Engineer: A phenylalanine on a loop of our target, a Streptomyces polyketide cyclase, sits among a nanobody's hydrophobic side chains.

The target sequence is: MGSVTGSISISVPFADVFAVVSDPERLPDWCTDFARASRKDGDHWTVDTPFGPVEVRSSADRGTGVVDFRVVSEHGDHRAFTRLIAVSDNESEFVFTRLFGAGEGEAEAPQLLAVIEGRLKALSSLF

The starting nanobody, numbered sequentially rather than by an antibody scheme, is: EVQLVESGGRLVRTGGSLRLSCAASGYDRYVPIMGWFRQAPGKEREVVAAILISFNIKWYADSVKGRFTISRDNAKNTVYLQMNSLKPEDTAVYYCARNASANGKDVDPDDMDYWGQGTQVTVSS

Folding the sequences together gives this model.
């Protein structure tokens, strides 16, 4: 059991970053490794990937800056935990932790970290 | 620069098994999709099996589902294709491929950025 974590500093206010990361409709804008399109589907989001749709559930708390993600497919249940931090009025820090799933460990960590870093760069570039 | 080298292709009998390997060099950290493709004589290259790295989601063509298994050994930077219950129609040159981005709903040969040279698999009656 374990995880990988990446983080990024973004020179914009907390509210601007939170509006993006708390809205699963925006996943294609920054989670470009898998998310092609995102649509609300009752109490969850259906997100199109190159290998078919996946179910995404998200919970967000503006007061704490916590945004949790759960991605469900026929191949498993993957969870990510994020925290947005207001460093100052015009500077935010975003922390992204992805738990290892079944069959993942230290050998997988470099590739999973690269995926996280790609997402964080894409997020930063939106501002 | 990423280089991919397939190995393990050979002649096998109908009903036999074979494991193909694809070793990568020139490490490419951002590889969202890895896959195995094949091309039979006179046919278009087609996807056989693929992995979406983000969620370890594996995809298989209907013609091989239940018989073939894609896997990887990240310590060796190697992707495998275990082929069981082989049929004459599985005869083809098998290629491994990787991309730096993913487009569309399915894995498309035209969307792959890096290709191996191929390994011949022949299944006899």
């Amino acid at each position: 059991m374990g995880s990988v974590t990446g983080s990024i500093s973004i020179s914009v206010p907390f509210a601007d970053v939170f509006a993006v990361v708390s809205d699963p409709e925006r996943l294609p804008d920054w989670c470009t490794d898998f998310a092609r399109a995102s649509r609300k589907d009752g109490d969850h989001w259906t997100v199109d990937t190159p290998f078919g749709p996946v179910e995404v559930r998200s919970s967000a708390d503006r007061g704490t800056g916590v945004v949790d993600f759960r991605v469900v497919s026929e191949h498993g249940d993957h969870r990510a935990f994020t925290r947005l931090i207001a460093v100052s009025d015009n500077e935010s820090e975003f922390v992204f932790t992805r738990l290892f799933g079944a069959g993942e460990g230290e050998a997988e960590a470099p590739q999973l970290l690269a995926v996280i870093e790609g997402r964080l760069k894409a997020l930063s570039s939106l501002f | 620069e990423v280089q991919l080298v397939e190995s393990g292709g050979r002649l096998v009998r109908t009903g036999g098994s074979l494991r193909l390997s694809c070793a990568a060099s020139g490490y490419d950290r951002y590889v969202p999709i890895m896959g195995w493709f094949r091309q039979a004589p006179g046919k278009e290259r087609e996807v056989v099996a693929a992995i979406l790295i983000s969620f370890n989601i594996k995809w298989y063509a209907d013609s091989v589902k239940g018989r073939f298994t894609i896997s990887r050994d990240n310590a060796k930077n190697t992707v495998y294709l275990q082929m069981n219950s082989l049929k004459p129609e599985d005869t083809a040159v098998y290629y491994c491929a990787r991309n730096a981005s993913a487009n569309g709903k399915d894995v498309d040969p035209d969307d792959m950025d890096y290709w191996g040279q191929g390994t011949q698999v022949t299944v006899s009656s």

Analyst: That is target Phe51, surrounded by binder Ile33, Ala50, Leu52, Ile57, Trp59 and Val107. Nearby, binder Ser54 hydrogen-bonds to target Asp33. All structures and binding effects here are computed, not measured.

Engineer: What does R29W/I57T do?

Analyst: Predicted binding is sharply reduced. In CDR1, Arg29 starts with a salt bridge to target Glu117, while Ile57 in CDR2 rests against target Phe51 and His75. The variant cannot be placed reliably, so the lost charge and the smaller nonpolar surface are only suspects.

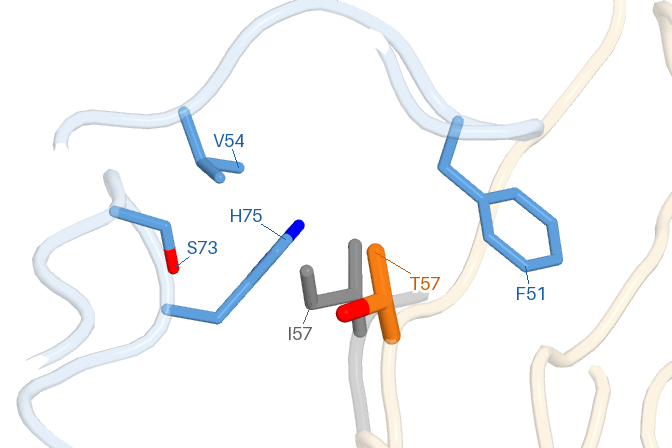
I57T beside target Phe51 and His75, with the old side chain gray, the new one orange and target residues blue. Dashes in these pictures mark polar contacts in a single prediction; some don't hold up in repeat predictions, and the text doesn't count them.

Engineer: And A100G, in CDR3?

Analyst: The predicted effect is negative. Neither residue keeps a target contact, and binder Gly104 even gains a backbone hydrogen bond with target Thr32. The contacts don't explain the loss, though glycine may loosen the loop.

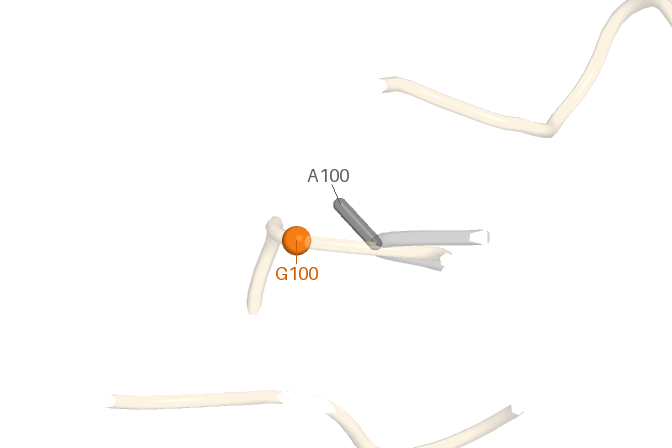
A100G, with no target residue close enough to draw.

Engineer: What about G104A, in the same loop?

Analyst: Predicted binding is essentially unchanged. Glycine grazes target Arg36, and alanine grazes target Thr32 and Pro50. Binder Tyr30 and Asn103 gain contacts without evident benefit, so the starting design remains the current lead.

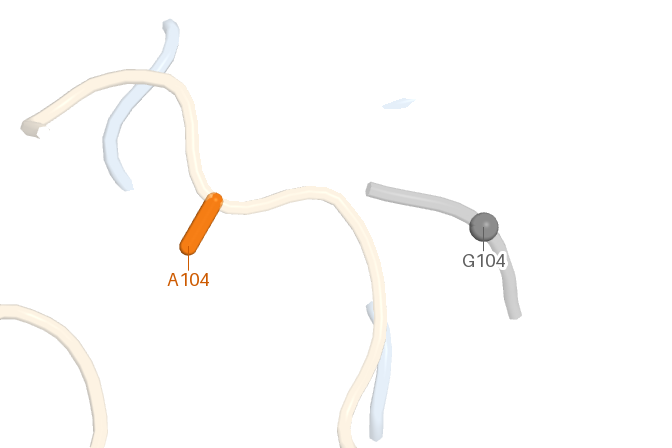
G104A, with the old binder laid onto the new pose and no target residue near enough to draw.

Engineer: How does N103V/K105R fare?

Analyst: The modelled interaction gets weaker. Binder Asn103 has no steady partner, and valine only brushes target Thr32. Arginine keeps the charge at 105 but merely skims target Arg36 and Pro50. Such faint contacts leave the cause unclear.

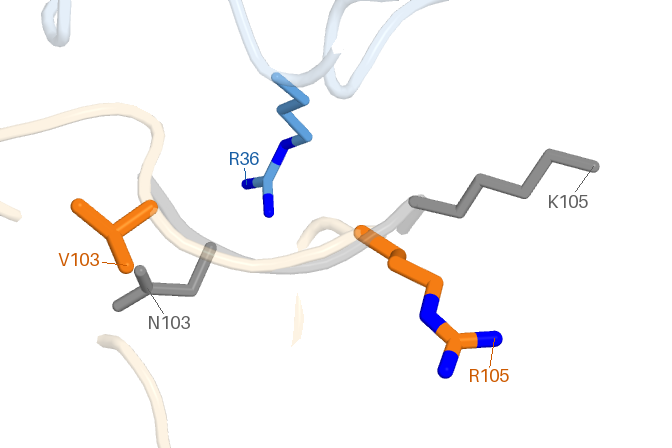
N103V/K105R near target Arg36, with the old binder laid onto the new pose.

Engineer: What happens with I51W/D106Y?

Analyst: The pair is predicted to diminish binding. Binder Asp106 hardly reaches target Pro50, whereas tyrosine lies against Pro50 and Phe51 and makes a backbone hydrogen bond with the proline. Binder position 51 loses its light touch on the target. Bulky tryptophan might disturb CDR2, but this step cannot separate the substitutions.

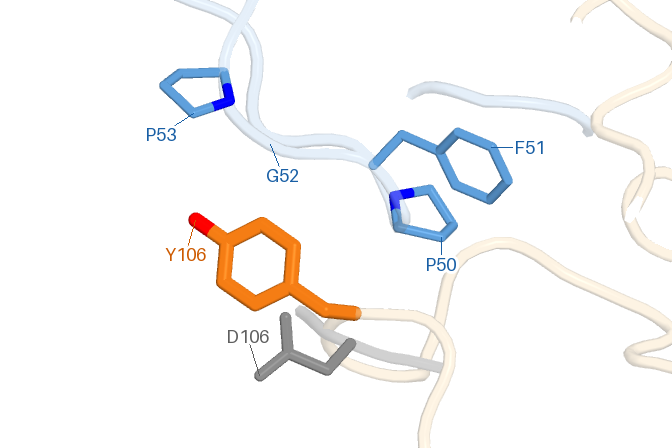
D106Y beside target Pro50 and Phe51.

Engineer: And R29K/A102Y?

Analyst: Predicted binding is reduced. Binder Tyr102 reaches target Gly118, where alanine has no steady contact, but binder Lys29 fails to keep the salt bridge to target Glu117. Arginine's reach and forked tip may matter beyond its charge.

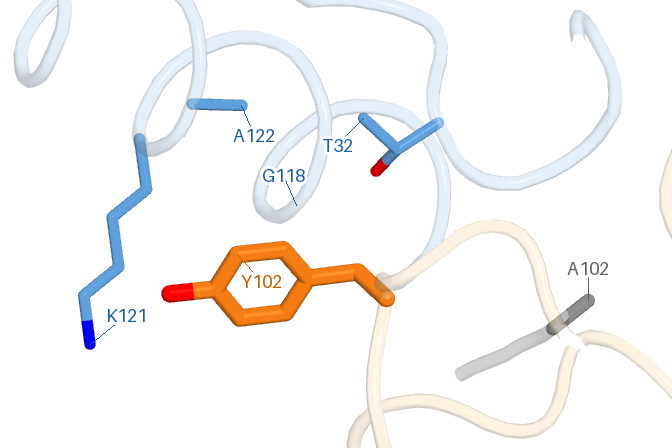
A102Y near target Thr32 and Gly118, with the old binder laid onto the new pose.

Engineer: What about R29K/L52K?

Analyst: The modelled interaction gets much weaker, with no trustworthy pose. Binder Leu52 normally nestles against target Phe34 and Phe51, where burying a charge would plausibly be costly. Replacing binder Arg29 may contribute too.

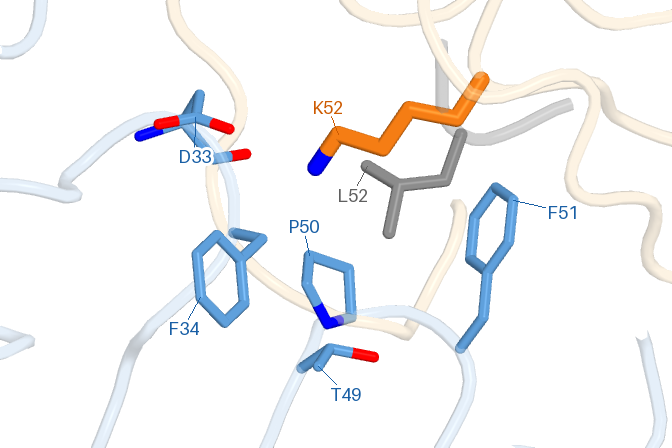
L52K near target Phe34 and Phe51, with the variant laid onto the earlier design's pose.

Engineer: What comes of P32N/I57L?

Analyst: Predicted binding is improved, making this the current lead. Proline in CDR1 scarcely meets target Asp33, while asparagine lies against it and hydrogen-bonds to its backbone, which proline's ring cannot do. Binder Leu57 keeps target Phe51 but lets go of His75, and binder Ile53 settles against target Gln111. Either substitution could be responsible.

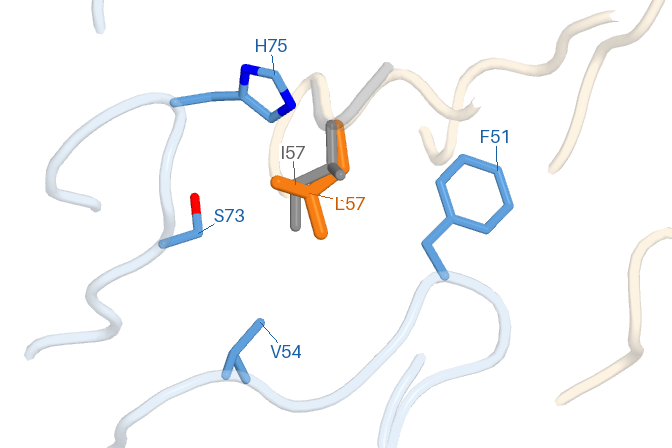
I57L beside target Phe51 and His75.

Engineer: From there, what does I53V/D106Y do?

Analyst: The predicted effect is about neutral, and neither is kept. The shorter binder Val53 only skims target Gln111. Binder Asp106, which now forms a salt bridge with target Arg36, gives way to a tyrosine resting against that arginine. New packing may offset the losses.

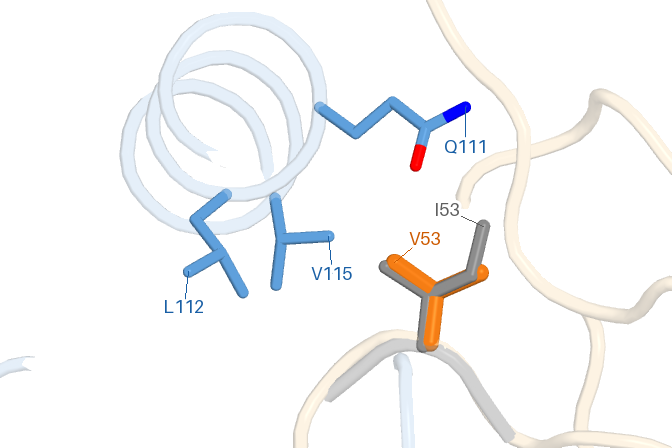
I53V beside target Gln111, Leu112 and Val115.

Engineer: And A50L/I53L, both in CDR2?

Analyst: The predicted effect is strongly negative. The positions still meet target Phe51 and Gln111 respectively, but the binder's framework Asn74 loses a hydrogen bond to Gln111. Leucine might crowd the space that alanine fits, though the contacts hardly explain so large a drop.

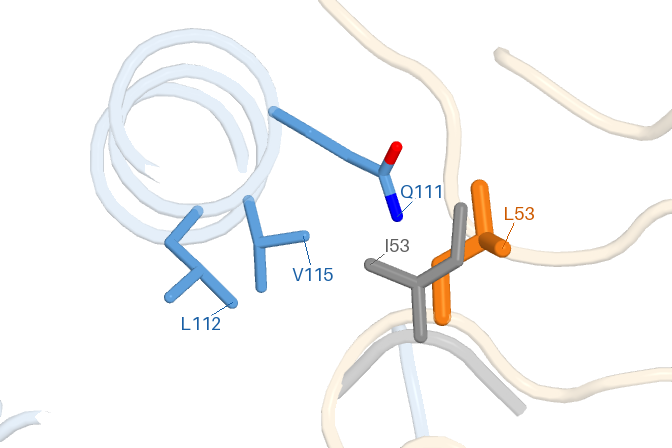
I53L beside target Gln111, Leu112 and Val115.

Engineer: How about L52Y alone?

Analyst: It is predicted to diminish binding greatly. Leucine sits against target Phe51, while the tyrosine variant has no dependable placement. Together with the lysine variant, this suggests a snug, nonpolar spot that tolerates longer, polar-tipped side chains poorly.

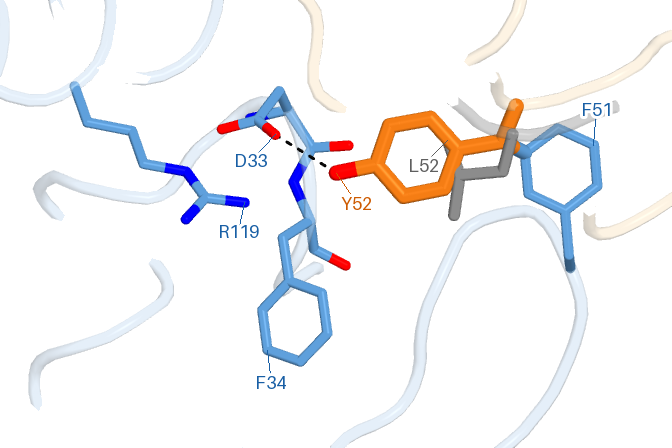
L52Y among target Asp33, Phe34, Phe51 and Arg119.

Engineer: What does N32E/M34Q do in CDR1?

Analyst: The modelled interaction gets far weaker. Binder Glu32 still touches target Asp33 but loses the hydrogen bond, and the two acids probably repel. Binder Gln34 lacks methionine's faint contact with target Gln111, and binder Ile33 comes off target Phe51. Both substitutions could be unsettling the loop.

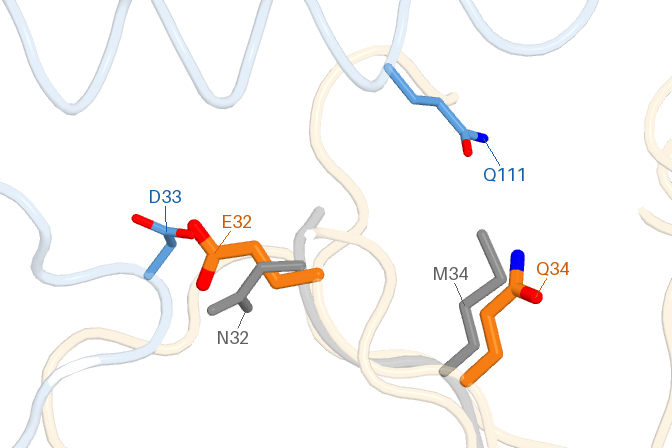
N32E/M34Q near target Asp33 and Gln111.

Engineer: And F55I, in CDR2?

Analyst: It is predicted to boost binding greatly and becomes the current lead. Isoleucine keeps phenylalanine's contacts with target Phe34 and Val71, while packing against target His78 gives way to a hydrogen bond from the binder backbone. Binder Tyr27 and Asp28 also engage the target helix around Gln111. A more compact hydrophobe may let the nanobody seat better.

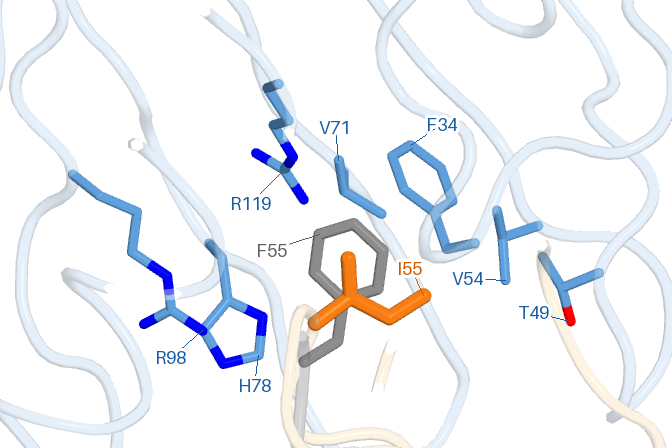
F55I among target Phe34, Val71 and His78.

Engineer: What about A102R/G104A?

Analyst: The modelled interaction gets stronger, and both join the current lead. Unlike alanine, binder Arg102 engages the target, its backbone hydrogen-bonding with Thr32 and Asp33 and its side chain with the backbone of Ala114. Binder Ala104 keeps glycine's hydrogen bonds to target Thr32 and Arg36 and adds packing against Phe34 and Pro50, although the binder's Tyr27 and Asp28 contacts disappear. G104A alone is neutral in the starting design, which hints at a role for arginine, but the background differs.

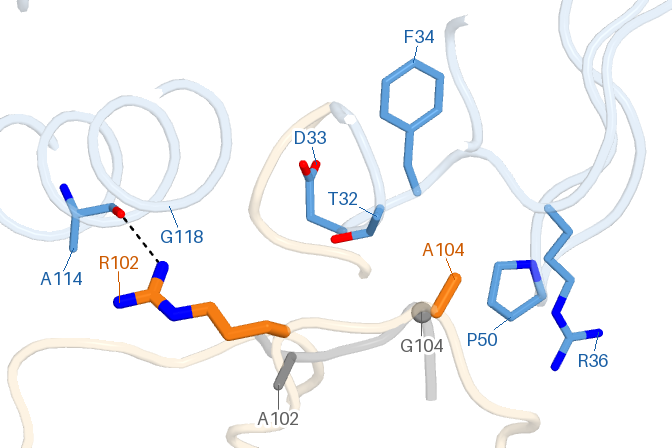
A102R/G104A near target Thr32, Asp33, Phe34, Pro50 and Ala114.

Engineer: How does S54N/L57W fare?

Analyst: Predicted binding is heavily reduced. Binder Asn54 keeps serine's hydrogen bond to target Asp33 and adds one to Arg119. Binder Trp57 spreads beyond target Phe51 to neighbours including Val71 and His75. However, binder Ile33 loses target Phe51 and binder Leu52 loses target Phe34, so the added bulk may displace central contacts.

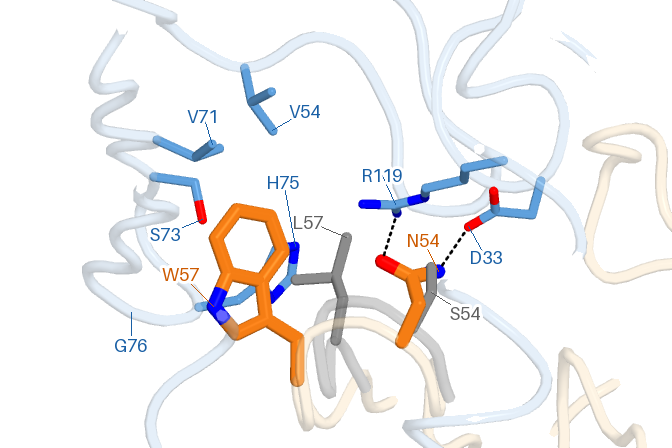
S54N/L57W near target Asp33, Val71, His75 and Arg119.

Engineer: And S54R?

Analyst: The predicted effect is strongly negative. Arginine stays against target Asp33 and Val115 but loses serine's hydrogen bond to the aspartate, with no salt bridge in return. Binder Tyr30 and Asn74 also lose contacts with the target helix. As with asparagine, size may be the problem.

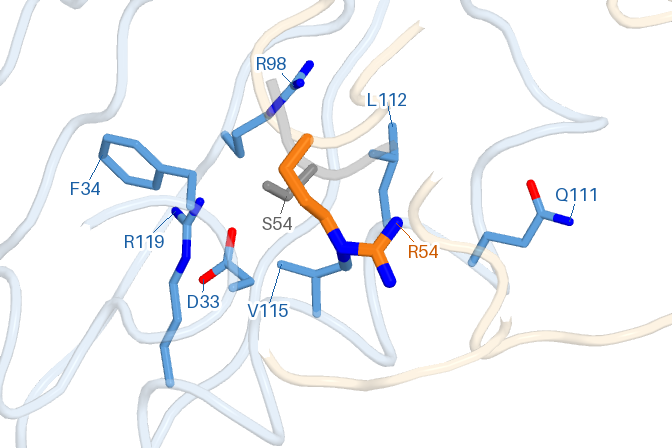
S54R among target Asp33, Arg98 and Val115.

Engineer: Which design comes out best overall?

Analyst: The one carrying P32N/F55I/I57L/A102R/G104A, whose predicted binding is much improved over the start.

Its sequence is: EVQLVESGGRLVRTGGSLRLSCAASGYDRYVNIMGWFRQAPGKEREVVAAILISINLKWYADSVKGRFTISRDNAKNTVYLQMNSLKPEDTAVYYCARNASRNAKDVDPDDMDYWGQGTQVTVSS

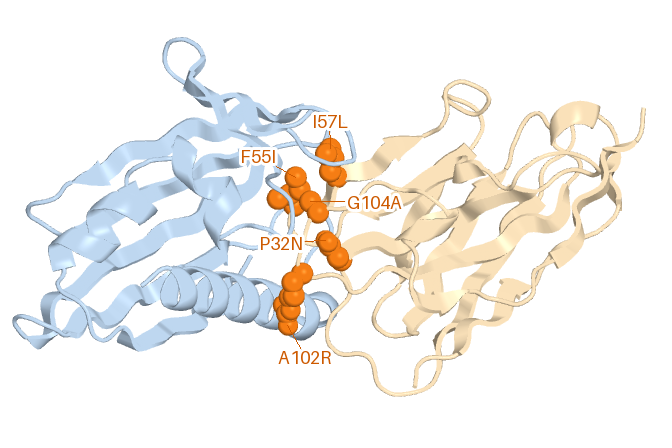
The final complex, with the target pale blue, the binder pale orange and side chains that differ from the start as orange spheres.

Engineer: So what does this target want from a binder?

Analyst: The predictions favor a closely fitted hydrophobic patch around target Phe51 and Phe34: binder Ala50, Leu52, Ile55 and Leu57, supported by Ile33, Trp59 and Val107. Isoleucine at 55 is the only gain traced to a single substitution.

Around that patch, they favor small hydrogen-bonding side chains, binder Asn32 and Ser54, facing target Asp33, and a CDR3 with Arg102 and Ala104 bonding through its backbone near target Thr32. The best design also keeps salt bridges from binder Arg29 to target Glu117 and binder Asp106 to target Arg36, plus hydrogen bonds from framework Arg72 and Asn74 to target Gln111.

They disfavor tyrosine at binder position 52 and arginine at 54. Paired substitutions also caution against an acid at 32, a charge at 52, extra bulk at 50 or 57, and replacing Arg29. In these models, preserving the central fit counts for more than adding contacts.